Scientist: The target is a PLAT domain-containing protein from Pseudomonadota, possibly just one domain of it. The site consists mostly of strands, with some loop residues.

The target sequence: MHKQNKTNVFATSLLALMVLNTADADEVQILAADVENSGGNRWSVNVTLQHDDTGWDHYADNWRVVDGEGSTLGERVLLHPHVDEQPFTRGLGGVVVPEGMTMVYIEAHDSVHGWTPKRLDVDLSKATGGRLRVEAE

The starting binder, a nanobody: EVQLVESGGGVVQPGGSLRLSCAASGSTSSLNVTYWYRQAAGIERELIATIYGGGSTEYVDSVKGRFTISRDNSENTMYLQMNSLRAEDTGLYYCAADVDSPWGPFLYWGQGTLVTVSS

In silico complex, binder last:
Amino acid sequence: MHKQNKTNVFATSLLALMVLNTADADEVQILAADVENSGGNRWSVNVTLQHDDTGWDHYADNWRVVDGEGSTLGERVLLHPHVDEQPFTRGLGGVVVPEGMTMVYIEAHDSVHGWTPKRLDVDLSKATGGRLRVEAE
Amino acid sequence: EVQLVESGGGVVQPGGSLRLSCAASGSTSSLNVTYWYRQAAGIERELIATIYGGGSTEYVDSVKGRFTISRDNSENTMYLQMNSLRAEDTGLYYCAADVDSPWGPFLYWGQGTLVTVSS
Repeated sequence: MHKQNKTNVFATSLLALMVLNTADADEVQILAADVENSGGNRWSVNVTLQHDDTGWDHYADNWRVVDGEGSTLGERVLLHPHVDEQPFTRGLGGVVVPEGMTMVYIEAHDSVHGWTPKRLDVDLSKATGGRLRVEAE
Repeated sequence: EVQLVESGGGVVQPGGSLRLSCAASGSTSSLNVTYWYRQAAGIERELIATIYGGGSTEYVDSVKGRFTISRDNSENTMYLQMNSLRAEDTGLYYCAADVDSPWGPFLYWGQGTLVTVSS
């Protein structure tokens, strides 16, 4: 039996006119990525997702960093459903980006529909002081 | 940098018990959600138990009632008590943890400890 979600009280406040496209509730939404250079060609990556996780049968279960050819540079397994924690942020350290590569992409996965076609573009050349935040448009 | 180190694996008879430990070292960071996985030969890694930051737990059906996950937050150590062991519980057992950081939890994995259940 699912207990009542005590966390819903604050969700209603005041994103007054953001008509988010909730019609794609099945799709994992990649809201933001925060990246930080951790030395050389290594990066820490934090990704914020939103998905209407319902439990082990349907949840955001992975995100990854890919290059422009779709090759995986790092994969962050999401090890449990986040039914009440939405949106949520999870990180991956030690992502190796080959020297000379500046564009990487965030892709997200859910346990029913697979990898979503929408990705978040991250241009590492825009990092200042080794840090960059990218938000979905 | 955080390292997770498992211990407590070994050889045990069917019906026996083992207690696995997973200690976080190299940092004073707090464990958030922690997990036990197992991997039998030729099979993908399977999540078997989770303990959340608030202390609630979840188990896969095949271990419910036999395995208990717990942790000691003051020592950054997680445990898996395994009772009534069966041959199908044989495998490499890994701990994993979301470890708190200023940017959100980072995922770490241990190297694994081997559990062999044989008569």

Numbering is sequential along each chain. How do the two meet?

Colleague: The binder's CDR3 loop lies against the target's strands around Arg76 and Gly91, while its other loops and framework reach the target's Trp56, Leu79 and His80. All the structures and outcomes are predictions, with no measurements behind them.

Scientist: The first trial swaps binder Asp98 to Ser and Phe106 to Ile. Asp98 forms a salt bridge with target Arg76, and Phe106 rests on target Ser44 and Gly91. Does this hurt binding?

Colleague: Yes, it is predicted to. No reliable pose emerges, but serine lacks the charge for that bridge. Either swap could be responsible.

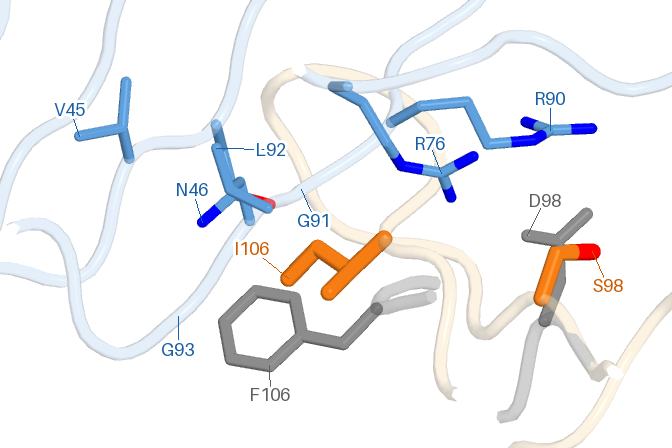
Asp98 to Ser and Phe106 to Ile near target Arg76 and Gly91, with old side chains gray, new ones orange and target residues blue. Dashes in these pictures mark polar contacts in a single prediction; the text goes by what most predictions agree on, which may be fewer bonds.

Scientist: Take Asp98 to Leu with Gly104 to Leu, where the glycine grazes target Asn46. True or false: binding weakens.

Colleague: True, as modelled. The new contacts are uncertain; lost charge or crowding in the loop could explain it.

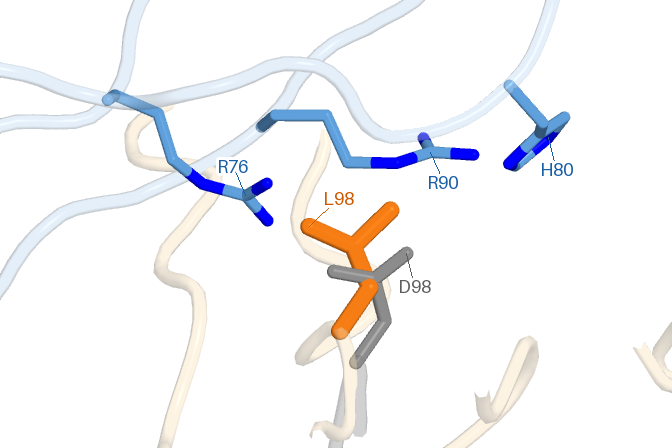
Asp98 to Leu near target Arg76, His80 and Arg90.

Scientist: Any benefit from Gly104 to Ser, beside target Asn46, with Phe106 to Trp, over target Ser44 and Gly91?

Colleague: No predicted benefit or harm, so the baseline stays. The pose is unclear, but keeping one residue small and the other aromatic may be tolerable.

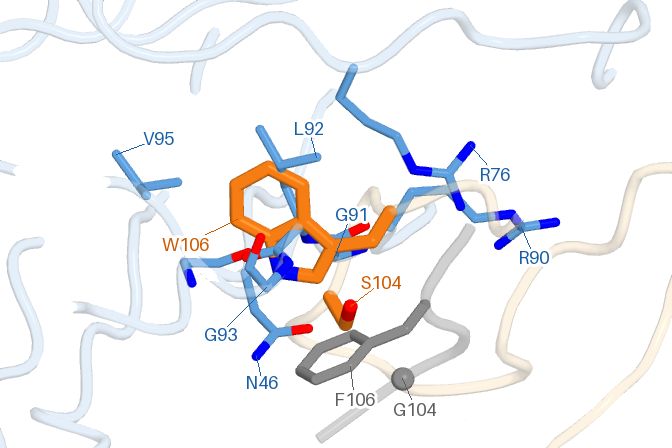
Gly104 to Ser and Phe106 to Trp near target Asn46 and Gly91.

Scientist: Binder Tyr35 touches target Leu79 and His80, hydrogen-bonding to the latter. Does Tyr35 to Trp, with Phe106 to His, hurt?

Colleague: Yes, predicted binding drops. Losing the hydroxyl or putting a more polar ring at 106 might matter, though there is no dependable structure to consult.

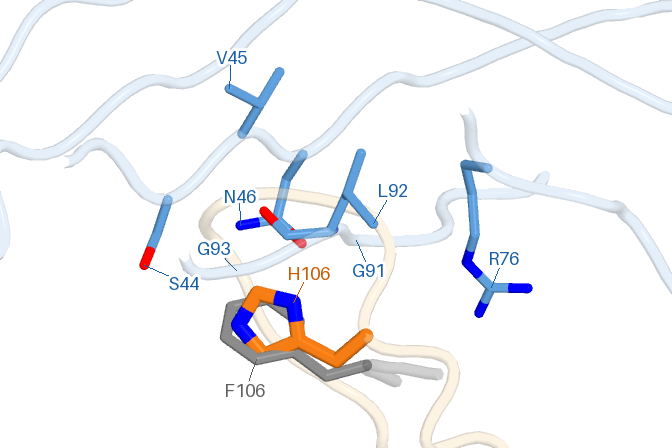
Phe106 to His near target Ser44 and Gly91.

Scientist: Binder Tyr52 also leans on target His80. True or false: Tyr52 to Phe weakens binding.

Colleague: False; it is expected to bind about as well. Its placement is uncertain, but the hydroxyl seems dispensable. The baseline keeps tyrosine.

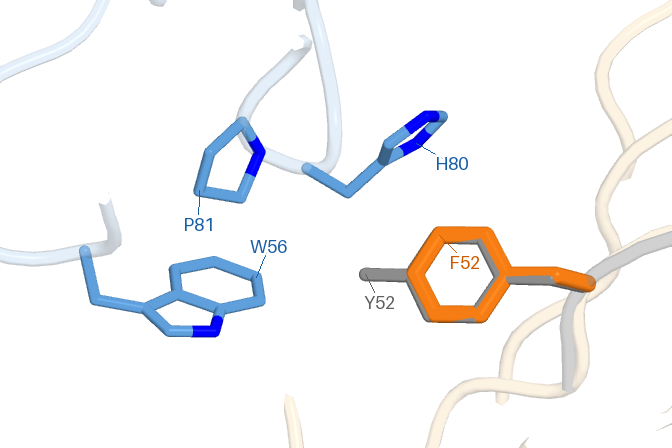
Tyr52 to Phe near target Trp56, His80 and Pro81.

Scientist: Any benefit from Asp98 to Asn alone, at the bridge to target Arg76?

Colleague: None; it's a predicted liability. The contacts are unresolved, but asparagine is nearly the same size and neutral, which suggests the charge matters.

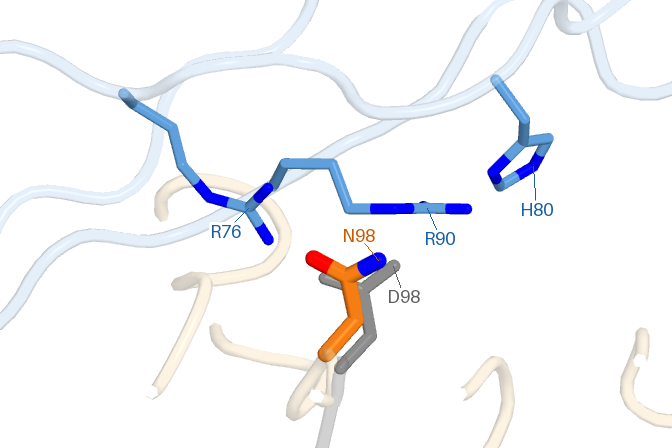
Asp98 to Asn near target Arg76 and Arg90.

Scientist: Binder Leu107 sits against target Arg76 and Leu79. Does Leu107 to Asp hurt, paired with Tyr35 to Phe at the hydrogen bond to target His80?

Colleague: Yes, computed binding is weaker, with no trustworthy pose. Phenylalanine cannot make that bond, and aspartate probably replaces leucine's nonpolar packing poorly, even beside an arginine.

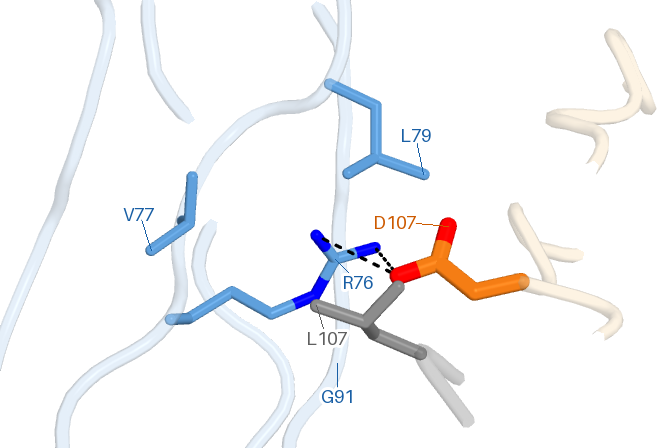
Leu107 to Asp near target Arg76 and Leu79.

Scientist: True or false: Asp98 to Trp, opposite target Arg76, binds less well than the baseline.

Colleague: True, by prediction. Where the ring settles is unknown, but bulk apparently cannot substitute for the charge pair.

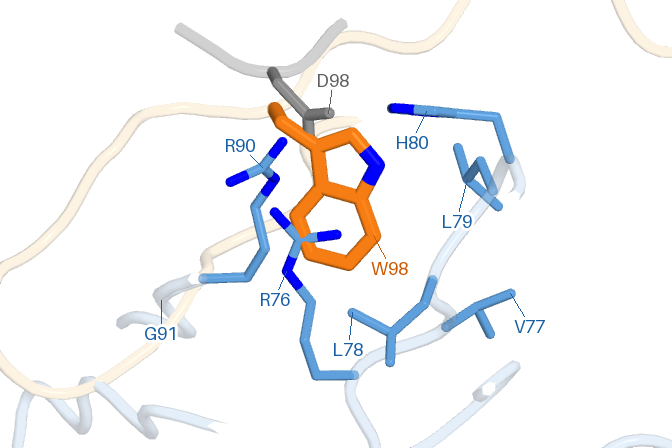
Asp98 to Trp near target Arg76, Leu79 and His80.

Scientist: Any gain from Asp98 to Gln with Phe106 to Ser, at the contacts with target Arg76, Ser44 and Gly91?

Colleague: None; modelled binding suffers. The geometry is uncertain, but both a charge and a broad packing surface are gone, and either could matter.

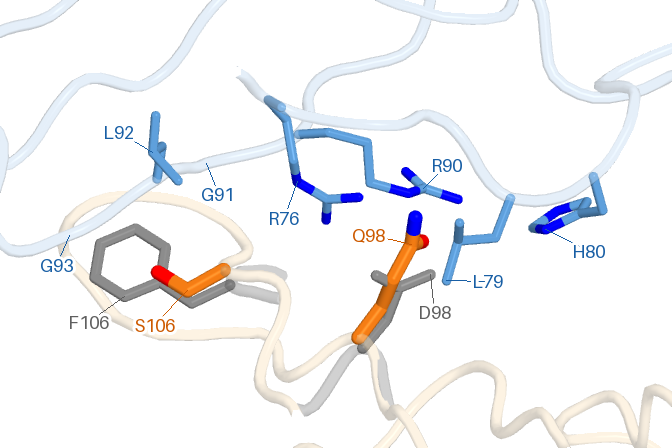
Asp98 to Gln and Phe106 to Ser near target Arg76 and Gly91.

Scientist: Binder Glu58 hydrogen-bonds to target Trp56. Does Glu58 to Thr hurt, together with Leu107 to Asn against target Arg76 and Leu79?

Colleague: Yes, in the prediction, so the starting design remains the baseline. Without a firm pose, I can only suggest that threonine is too short or asparagine too polar.

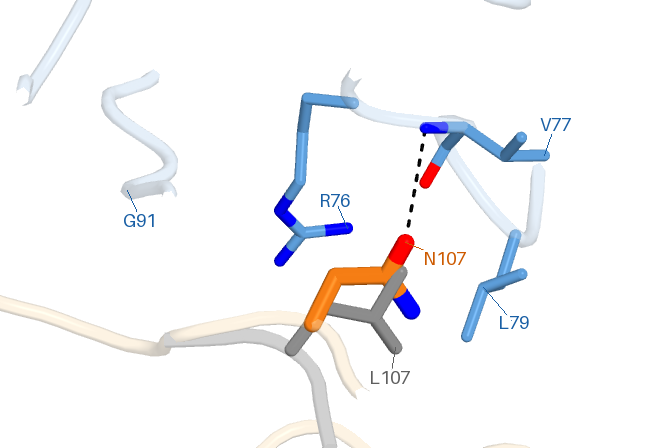
Leu107 to Asn near target Arg76 and Leu79.

Scientist: Now Tyr35 to Trp with Tyr52 to Ile, both tyrosines being in contact with target His80. True or false: binding falls off.

Colleague: False; it is predicted to bind better, and this becomes the baseline. The pose shifts. Trp35 lies against target Leu79, Ile52 has no consistent partner, and neither retains His80. Binder Val33, Tyr37 and Leu47 also let go of target His80, Leu79 and Trp56, respectively.

In exchange, binder Glu1 gains a hydrogen bond to target Ser38 and a salt bridge with Arg42, and binder Asp98 adds contact with Leu79. The gain may come from this reseating. Trp35 also appears in a losing pair, and neither swap can be credited alone.

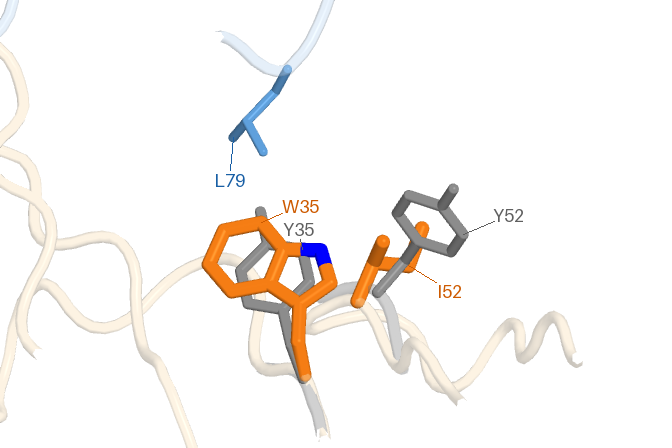
Tyr35 to Trp and Tyr52 to Ile, with target Leu79.

Scientist: Binder Phe106 now touches target Ser44, Asn46, Gly91 and Leu92. Binder Leu107 touches target Arg76 and Leu92, with backbone hydrogen bonds to Gly91 and Gly93. Any benefit from Phe106 to Pro plus Leu107 to Ile?

Colleague: None; predicted binding is far worse. No clear pose results, but proline constrains the backbone and isoleucine branches close to it, so either might disturb that strand-like pairing.

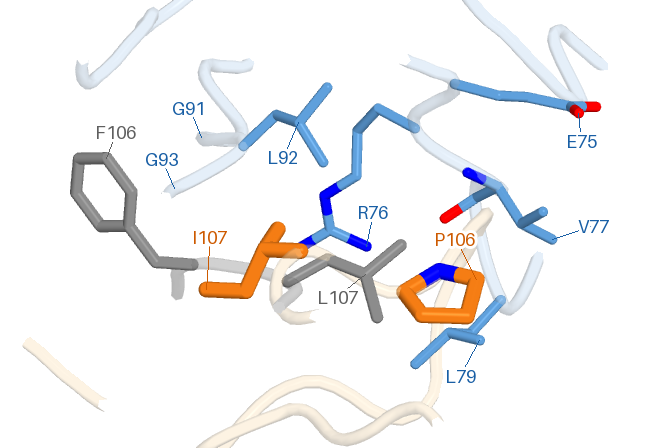
Phe106 to Pro and Leu107 to Ile near target Arg76, Gly91 and Leu92.

Scientist: Binder Asp98 still bridges to target Arg76, and binder Tyr108 rests on target Gly93. Does Asp98 to Gln with Tyr108 to Phe hurt?

Colleague: Yes, severely, as computed. The contacts are undetermined. Losing the charge again seems the likelier cause, though the missing hydroxyl could contribute.

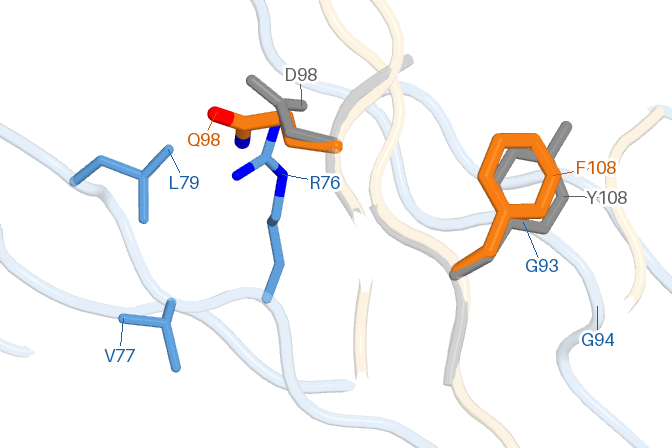
Asp98 to Gln and Tyr108 to Phe near target Arg76 and Gly93.

Scientist: True or false: Asp98 to Phe alone, against target Arg76 and Leu79, weakens binding.

Colleague: True, and the predicted loss is large. A ring might suit the leucine, but no convincing pose appears, and it presumably cannot make up for the salt bridge.

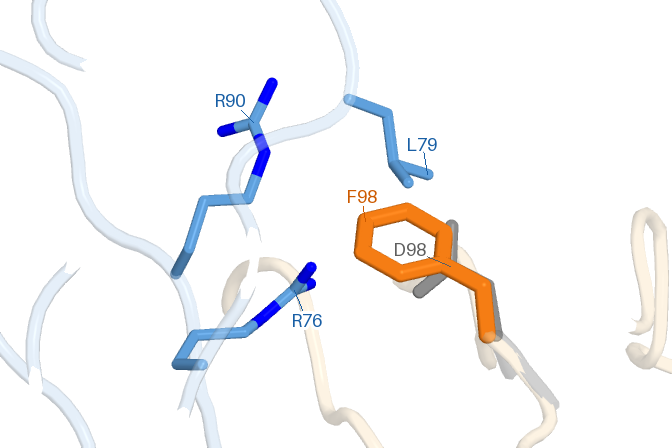
Asp98 to Phe near target Arg76 and Leu79.

Scientist: Any benefit from Asp100 to Glu with Pro102 to Ala? Neither CDR3 residue keeps a steady hold on the target.

Colleague: Yes, a predicted benefit, and both join the baseline. The replacements make no lasting contact either, so contacts don't explain it. Loop flexibility might play a part.

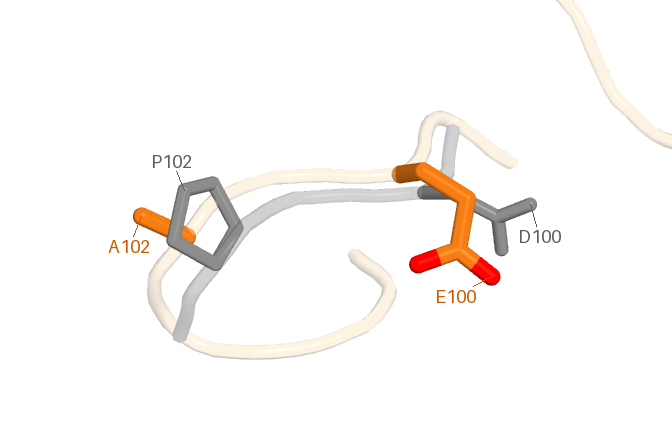
Asp100 to Glu and Pro102 to Ala, with no target residue close enough to show.

Scientist: In this baseline, binder Phe106 lies over target Asn46, Gly91 and Leu92. Does Phe106 to Arg hurt?

Colleague: No, it is predicted to help, and it is kept. Arg106 runs along target Ser44, Gly91, Leu92 and Gly93. Binder Trp103 trades a backbone hydrogen bond to target Asn46 for packing against Asp34, Asn46 and Thr89. Arginine forms no salt bridge here, so its long, flexible chain may simply fit this surface better.

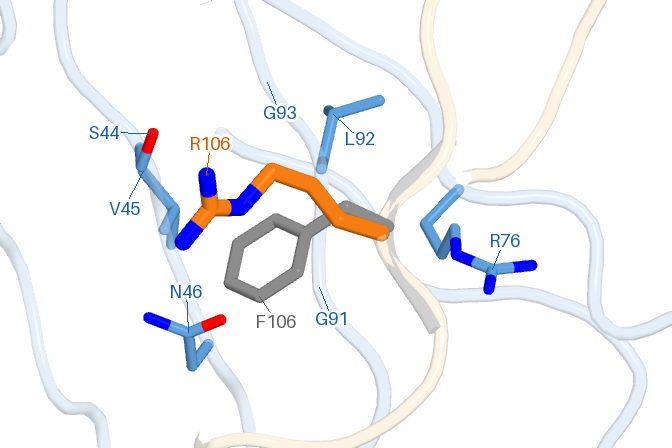
Phe106 to Arg near target Ser44, Gly91, Leu92 and Gly93.

Scientist: Which design comes out best overall?

Colleague: The one carrying Trp35, Ile52, Glu100, Ala102 and Arg106. Its predicted binding is far better than the start's, with moderate confidence in the interface.

Its sequence: EVQLVESGGGVVQPGGSLRLSCAASGSTSSLNVTWWYRQAAGIERELIATIIGGGSTEYVDSVKGRFTISRDNSENTMYLQMNSLRAEDTGLYYCAADVESAWGPRLYWGQGTLVTVSS

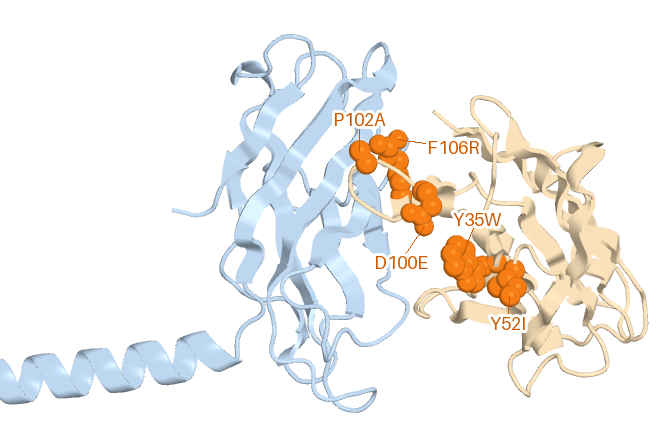
The final complex, target pale blue and binder pale orange, with side chains that differ from the start as orange spheres.

Scientist: So what does this target want from a binder?

Colleague: The predictions favor a CDR3 laid along its strands, with binder Pro105 and Leu107 bonding backbone to backbone with target Gly91, and Leu107 with Gly93 too. That stretch appears to suit a broad ring at 103, a long arginine at 106, a nonpolar leucine at 107 and tyrosine at 108. Around it, binder Trp35 covers target Leu79, binder Trp109 meets target Glu75 and Val77, and the binder's acidic Glu1 pairs with target Arg42.

They also favor keeping binder Asp98. Its bridge to target Arg76 is not among the final design's contacts, yet every variant replacing it fares worse. Polar residues at 107, and Pro, Ser, Ile or His at 106, look best avoided, although that evidence comes only from paired swaps.